Mutating a minibinder against a DUF3788 domain-containing protein

The binder covered a patch of strands and adjoining loops on its target, a DUF3788 domain-containing protein from Bacillota. This surface mixed aromatic side chains with polar and charged ones, and the 74-residue minibinder met it with two helices and the loop between them. All structures and outcomes here were computed, and none was measured in an experiment.

Target sequence: MQEVFPTNQELNEMLGTEKYNVWVGICNLVENLYEMDILRKNTSWNNWKYEHKYRRGGKTLCTLYAKDNCFCIQIIFGKDERAKFENEQHTYSDEIQSIYNNSTTYHDGKWMYFEPVNSLLEDIQKLLHIKRLPNKK

Starting binder sequence: GLSPEEAYAELRAEADEIFEAEKARRKAAGLPDEDPSESPLLPFYQLMVRADQLLKNGGEGIEEVLAEFRRRLQ

Computed backbone of the complex, before any changes:
Amino acid sequence: MQEVFPTNQELNEMLGTEKYNVWVGICNLVENLYEMDILRKNTSWNNWKYEHKYRRGGKTLCTLYAKDNCFCIQIIFGKDERAKFENEQHTYSDEIQSIYNNSTTYHDGKWMYFEPVNSLLEDIQKLLHIKRLPNKK
Amino acid sequence: GLSPEEAYAELRAEADEIFEAEKARRKAAGLPDEDPSESPLLPFYQLMVRADQLLKNGGEGIEEVLAEFRRRLQ
Repeated sequence: MQEVFPTNQELNEMLGTEKYNVWVGICNLVENLYEMDILRKNTSWNNWKYEHKYRRGGKTLCTLYAKDNCFCIQIIFGKDERAKFENEQHTYSDEIQSIYNNSTTYHDGKWMYFEPVNSLLEDIQKLLHIKRLPNKK
Repeated sequence: GLSPEEAYAELRAEADEIFEAEKARRKAAGLPDEDPSESPLLPFYQLMVRADQLLKNGGEGIEEVLAEFRRRLQ
């Protein structure tokens, strides 16, 4: 398997067009709202092949993981972010509430780790807002 | 061998010990709260996420996660 992060065409072929379009939607959402570094590498965690991380100032906003026909987003809330989410939890879709309530807590962090679909993009934007205010003009 | 529940319990106990030790070390050093995704313990956190998923799906493979966890500790 290739150790370099795939091209857009290779990623499209790997994920399939429907899932690739969701991936691009998330990337556009993040990159339109945030000035973030993009860190890309191979990974073997949980059978993922590739990692695409948005990070700045020593803090990770979110991470996308990809493998054949599948990708997920990982968003980790620390203690203060968990409190903020829980105070406004009822404003999110039932699906996001379920994901949060079923997520494991490690190192005081809530590990939100799920396969996104287009209908969740608005909620994902709100989750990212908890971690960091948009900083693009 | 261990049942999936027994393997998970051992794994959880060993993981909690390491996680609490690192938390205490950072507090004693005056370091700010750590983003878990930036932690040198991230591989251990990820093994716990995998073990949780395996437990939900019948538990097959948790003993292998426990073995991998222990291997990384040396």

Each step mutated the working design, meaning the best one so far, and was compared with it. Residues belong to the binder unless marked as the target's.

Step 1. R50T replaced a helix 2 arginine that only grazed target N46. The predicted affinity exceeded that of the starting design, and the variant became the working design. T50 rested against target N46 and hydrogen-bonded to target W45 and N46. A short side chain with a hydroxyl probably suited this target loop better than a long, flexible cation.

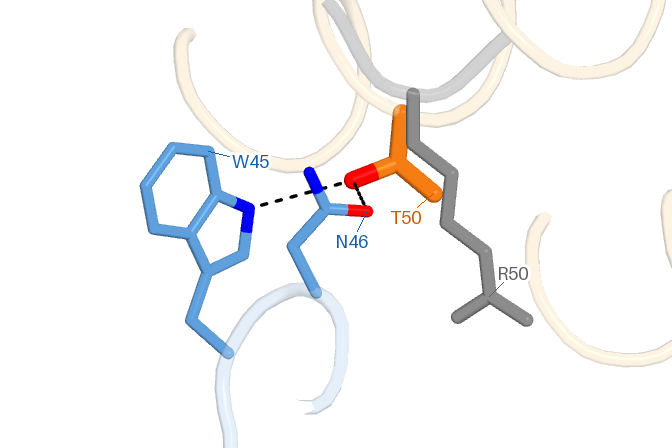
R50T beside target W45 and N46, with the old side chain in gray, the new one in orange and target residues in blue. Only one of the repeated predictions is pictured each time, with dashes for its possible hydrogen bonds; the description keeps to bonds found in a majority of the models.

Step 2. S37L changed a loop serine that lay against target T60. Taken on its own, it appeared in the model to disfavor binding strongly, and S37 stayed. The variant could not be placed reliably on the target. The position may have had too little room for a branched hydrocarbon.

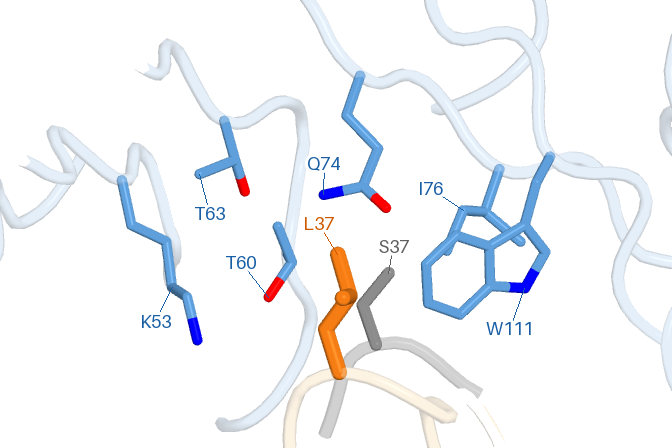
S37L with target K53, T60, T63, Q74, I76 and W111.

Step 3. F19L/E20K/T50V altered F19, which leaned on target H107, E20, which had no stable partner, and T50, which bonded to target W45 and N46. Modelled in complex, the variant seemed a weaker binder and was dropped. V50 touched target W45, N46 and Y113 without hydrogen bonds, L19 scarcely reached target H107, and K20 stayed free. Losing either the hydroxyl or the aromatic ring could have been responsible.

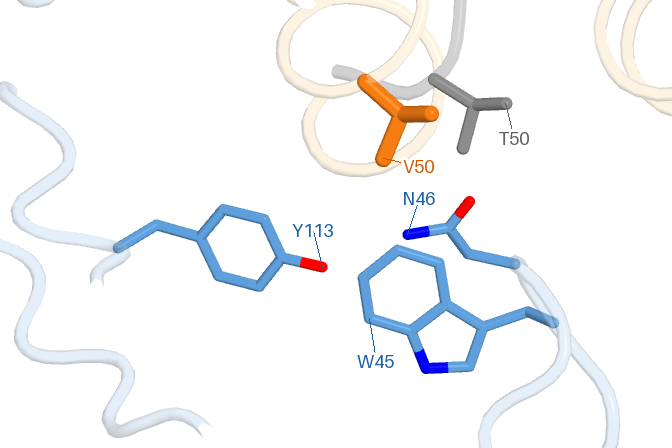
T50V with target W45, N46 and Y113.

Step 4. E38K reversed the charge of a loop glutamate that formed a salt bridge with target R55, hydrogen-bonded to target T60 and lay along target G58 and K59. With it applied, binding was expected to weaken sharply, so E38 was retained. No dependable bound arrangement emerged, probably because lysine removed the salt bridge and brought positive charge to an already basic patch.

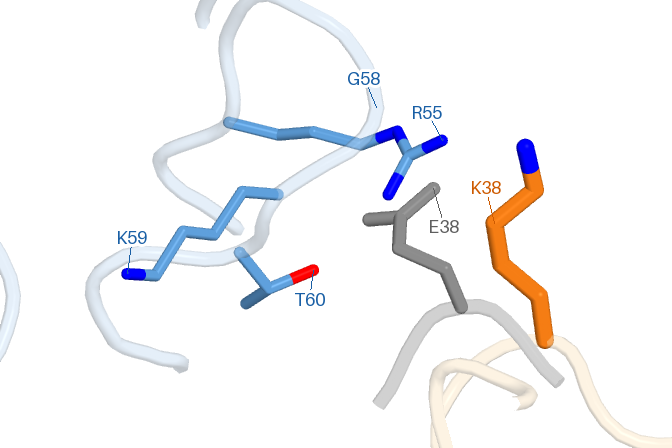
E38K with target R55, G58, K59 and T60.

Step 5. M48L/D52E changed two helix 2 residues that sat against target Y106, with D52 also hydrogen-bonded to it. The computed affinity trailed that of the working design, and the pair was discarded. L48 still touched target Y106 and E52 bonded to target T104 and Y106, but D35 and S37 lost contacts with target T60, and T50 its bond to target W45. Those losses may have outweighed the local gain.

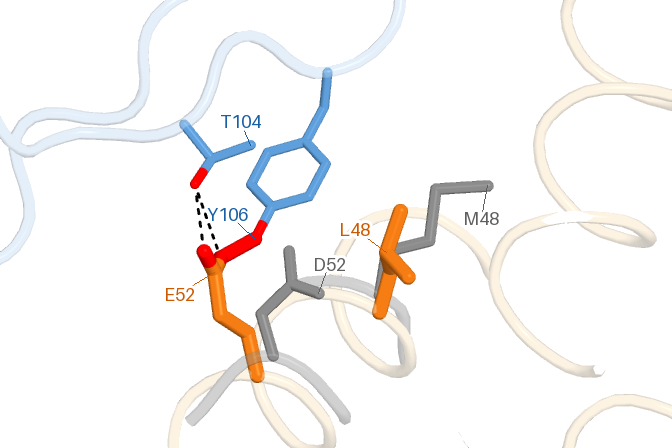
M48L/D52E with target T104 and Y106.

Step 6. Q46N shortened a helix 2 glutamine that met target W45 through packing and a backbone hydrogen bond. By itself, it appeared roughly binding-neutral in the prediction and was not adopted. Binder N46 stayed against target W45 and bonded to target Q74 and W111. The binder shifted, however, and F19 and K23 lost target H107 and D108 respectively, so gains and losses plausibly cancelled.

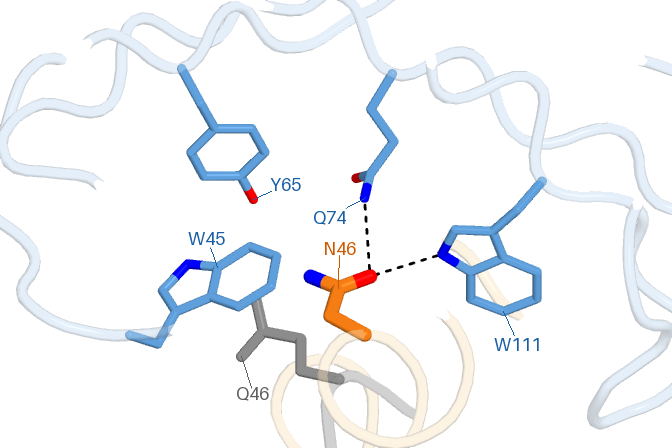
Q46N with target W45, Y65, Q74 and W111.

Step 7. Q46R replaced the same glutamine next to target W45. The modelled variant was seemingly a stronger binder and was carried forward. R46 kept the glutamine's contacts and added a salt bridge to target E51 and a hydrogen bond to target Y65. Arginine's reach and charge, which both amides lacked, probably more than offset its closeness to the positive target K53.

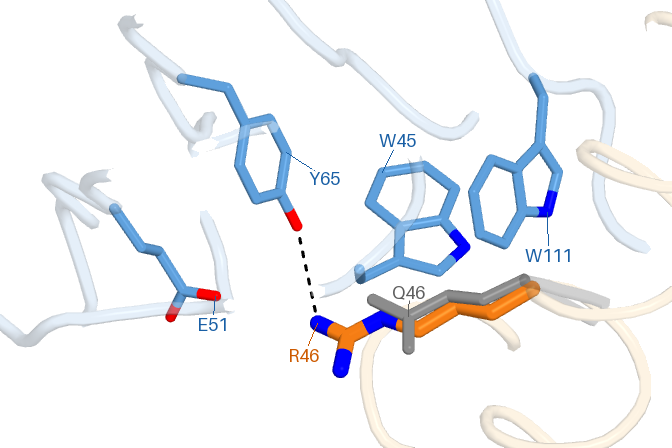
Q46R with target W45, E51, Y65 and W111.

Step 8. L42I/Y45F changed L42, which touched target W111, and Y45, which sat among target Y106, H107 and W111 and hydrogen-bonded to the histidine. With both applied, binding was predicted to strengthen, and they joined the working design. The new helix 2 side chains kept the same packing partners without that bond. Elsewhere, D35 gained a salt bridge to target K59 and K23 lost its own to target D108. A nonpolar fit may have suited this aromatic patch, though neither mutation was tested alone.

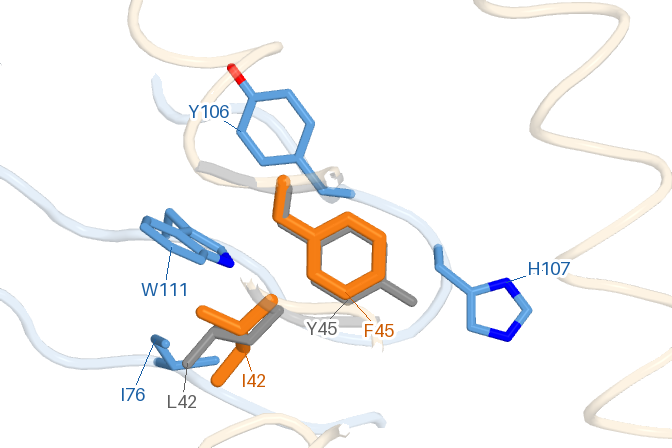
L42I/Y45F with target I76, Y106, H107 and W111.

Step 9. L41K/D52E replaced L41, which brushed target H107 from helix 2, and D52, which bonded to target Y106. The predicted affinity fell far below that of the working design, which was left unchanged. The model found no trustworthy placement for this variant. D52E had now featured in two setbacks, but never alone, and the new charge at 41 could also have been at fault.

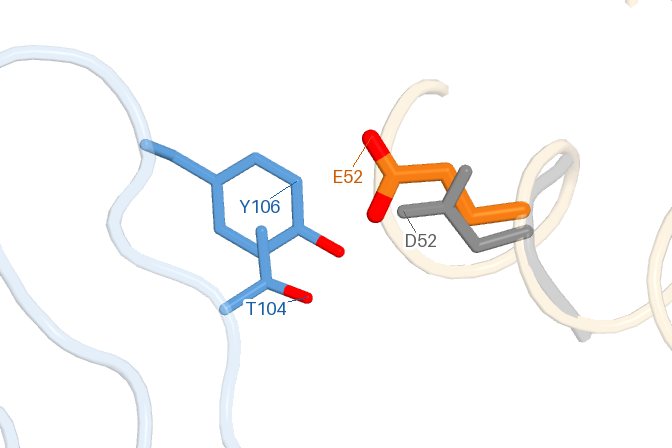
D52E with target T104 and Y106, with the variant overlaid on the earlier design's pose.

Step 10. G1S/R12K/K23R changed the first residue and two on helix 1, of which only R12 reached the target, skimming its Y106. Taken together, the mutations appeared to favor binding in the model, and all were kept. S1 and K12 made no lasting contact, whereas R23 hydrogen-bonded to target H107 and formed a salt bridge with target D108. Its guanidinium group offered a plausible explanation, although this step did not isolate it.

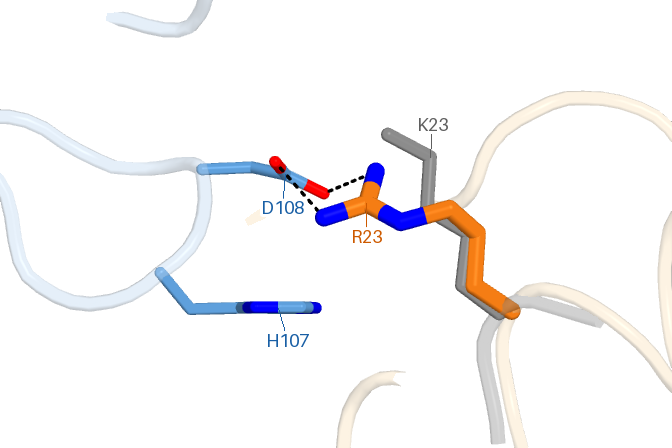
K23R with target H107 and D108.

Step 11. E22R reversed the charge of a helix 1 residue that had no persistent target contact. In the modelled complex, the variant seemed a stronger binder, and it became the working design. R22 did not engage the target either. S37 regained a hydrogen bond to the backbone of target T60, but the contacts did not explain how the mutation helped.

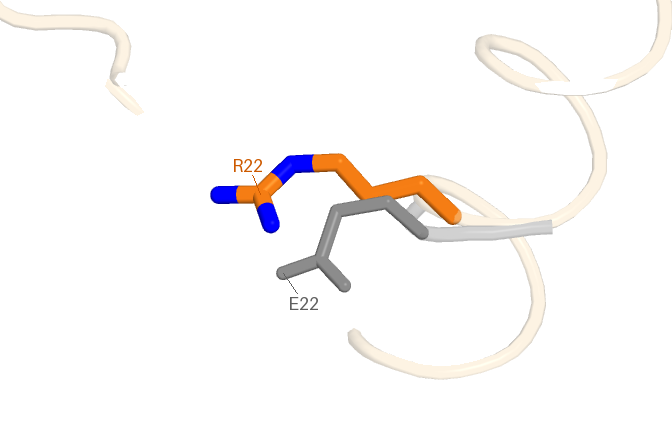
E22R, with no target residue near enough to be drawn.

Step 12. E20F/D35S/E38D altered E20 and D35, in marginal contact with target H107 and K59 respectively, and E38, which held target R55 and T60. With these applied, binding was expected to weaken, and none was kept. F20 settled against target H107 and S35 had no steady partner. D38 preserved the salt bridge and hydrogen bonds but no longer lay on target G58. Its shorter reach, or the loss of charge at 35, may have mattered.

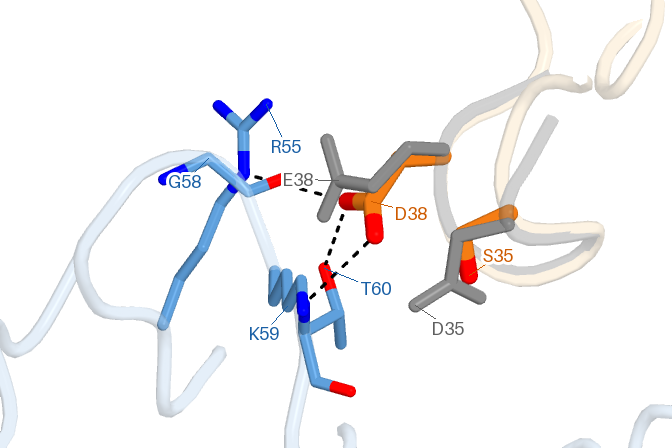
D35S/E38D with target R55, G58, K59 and T60.

Step 13. A7E/F19Y/Q53F changed A7, which made no stable contact, F19, against target H107, and Q53, hydrogen-bonded to target N46. The computed affinity lagged far behind that of the working design, and the set was rejected. E7 stayed free and Y19 added a bond to target D108, but F53 lost touch with the target and R23 lost its bond to target H107. These missing polar contacts were possible causes.

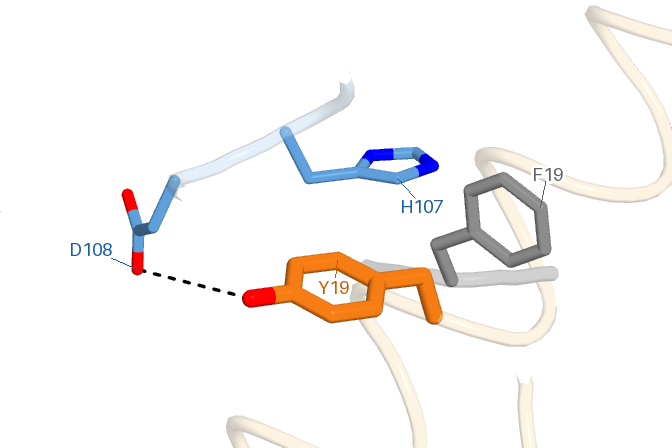
F19Y with target H107 and D108.

Step 14. E20G/F45E replaced E20, at the fringe of target H107, and F45, nestled among target Y106, H107 and W111. As a pair, they were predicted to disfavor binding heavily and were dropped. G20 had no stable contact. E45 touched target Y106 and bonded to target W111 but left the histidine, while I42 came off that tryptophan. Placing a charge among aromatic rings was probably costly, and glycine may also have loosened helix 1.

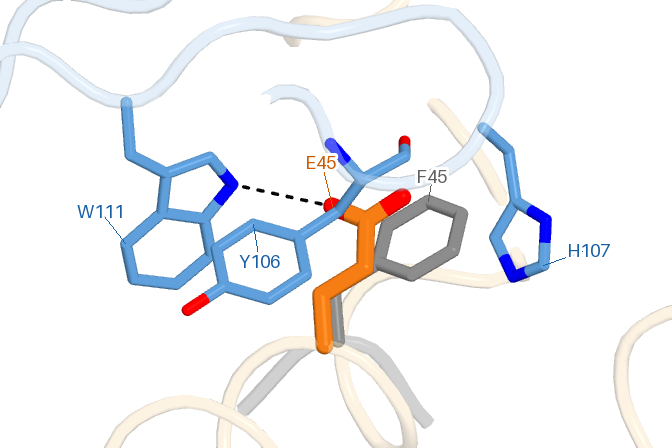
F45E with target Y106, H107 and W111.

Step 15. F45W/R46T changed the same phenylalanine together with R46, the partner of target W45, E51, Y65 and W111. Modelled with the target, the variant looked a much weaker binder and was set aside. The binder shifted, and its new tryptophan met target Y106 and W111 but not H107. T46 bonded to target Q74 and W111 in place of E51 and Y65. An oversized ring, the lost salt bridge or both could have accounted for the result.

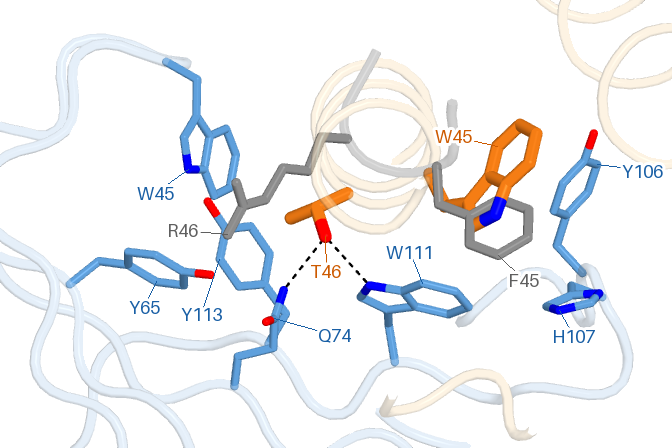
F45W/R46T with target W45, Y65, Q74, Y106, H107, W111 and Y113.

Step 16. R23M replaced the helix 1 arginine that engaged target H107 and D108. Once it was applied, the hold on the target was predicted to weaken, so R23 remained. M23 made no sustained contact, and no other contact changed. This suggested that the arginine's charge and hydrogen bonding mattered and that length alone was not enough.

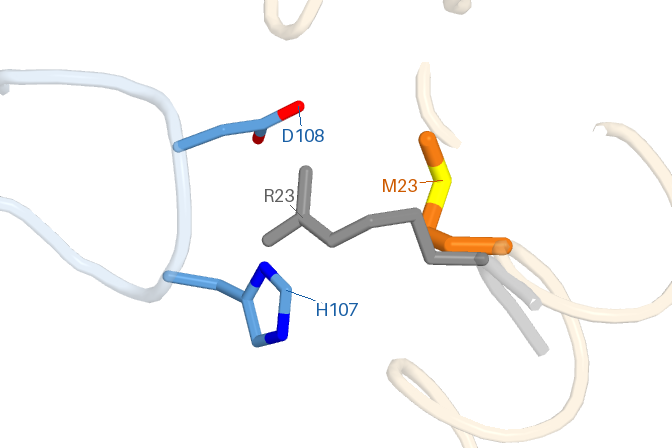
R23M with target H107 and D108.

Step 17. F19H/D35E/F45M altered F19 on target H107, D35 at the edge of target K59, and F45 in the target's aromatic patch. The predicted affinity fell far short of the working design's, and the variant was discarded. H19 bonded to the backbone of target H107, and M45 kept the phenylalanine's partners. E35 formed a salt bridge with target K131 but approached the acidic target E81. Meanwhile R23 lost its bond to target H107, and P36 left target D108 and G109. Those losses, charge repulsion or the missing ring at 45 may have contributed.

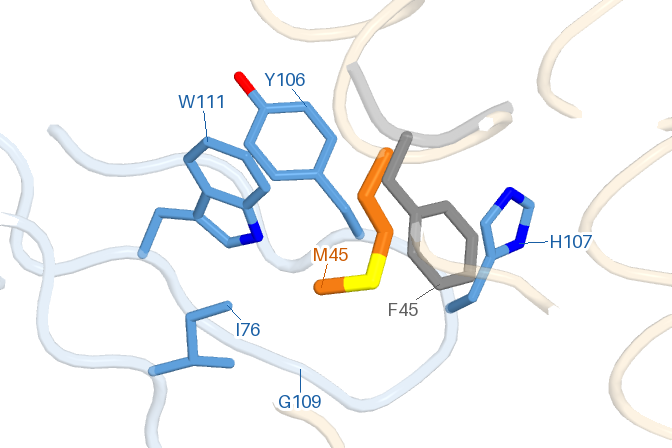
F45M with target I76, Y106, H107, G109 and W111.

Step 18. P36Y replaced a loop proline seated against target I76, G78, D108 and G109. On its own, it appeared in the calculation to disfavor binding greatly, and P36 stayed. Y36 kept those partners, reached target F77, and hydrogen-bonded to target E81, K131 and the G78 backbone, while T50 lost its packing with target N46. The richer contacts did not explain the drop, but proline's rigidity may have held the loop in shape.

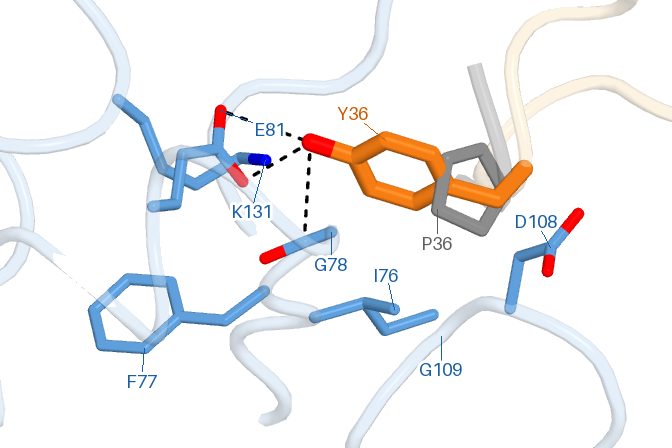
P36Y with target I76, F77, G78, E81, D108, G109 and K131.

Step 19. I42L/F45Y/R46Q changed three helix 2 residues that touched target W111, with R46 also paired with target E51. The variant, modelled in complex, seemed a far weaker binder and was not kept. L42 still met target W111, but Y45 missed target Y106, Q46 lacked the salt bridge, and P36 left target G78, D108 and G109. Restoring these starting residues presumably undid the gains of steps 7 and 8.

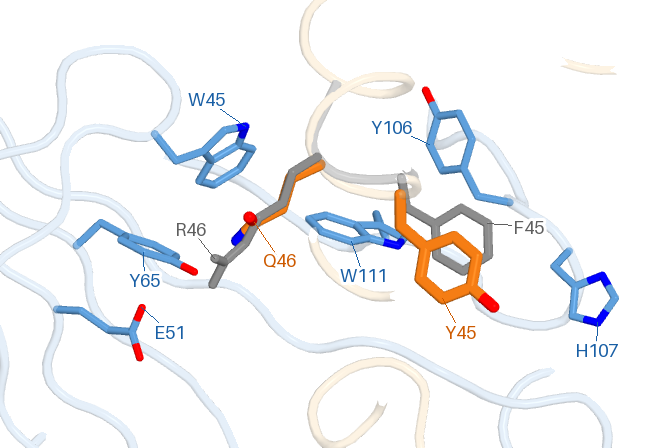
F45Y/R46Q with target W45, E51, Y65, Y106, H107 and W111.

The best design overall came from step 11 and carried G1S/R12K/E22R/K23R/L42I/Y45F/Q46R/R50T. It was predicted to bind far better than the starting design, and its interface was modelled with confidence.

Final binder sequence: SLSPEEAYAELKAEADEIFEARRARRKAAGLPDEDPSESPLIPFFRLMVTADQLLKNGGEGIEEVLAEFRRRLQ

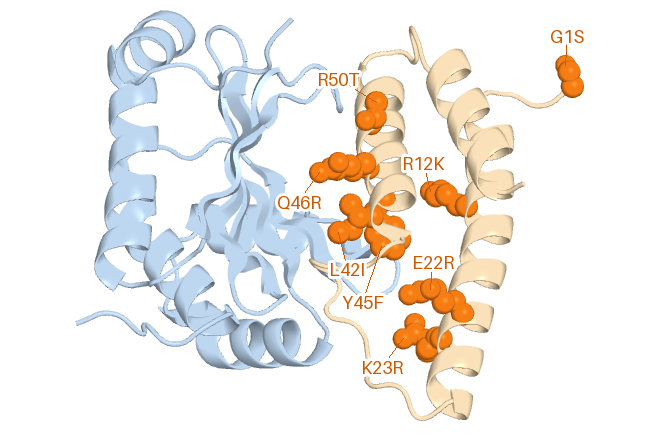
The whole final complex, with the target in pale blue, the binder in pale orange and side chains that differ from the start as orange spheres.

The predictions favored a nonpolar face on helix 2, where I42, F45, M48 and V49 covered target W45, Y106, H107, W111 and Y113. Polar residues completed that face: a long cation at 46 for target E51 and Y65, a small hydroxyl side chain at 50 for target W45 and N46, and D52 and Q53 bonded to target Y106 and N46 respectively. In the loop, the models preferred proline at 36, a small serine at 37 and an acid at 38 facing target R55 and T60. On helix 1, they favored designs with F19 against target H107 and arginine at 23 reaching target H107 and D108. Arginine at 22 also helped, for no evident reason.

The predictions argued most clearly against tyrosine at 36, leucine at 37 and a positive charge at 38, and less strongly against methionine at 23. Every variant that replaced F45 also fared far worse, though always alongside other mutations. Extra contacts were no guarantee of better predicted binding, particularly when established ones were lost elsewhere.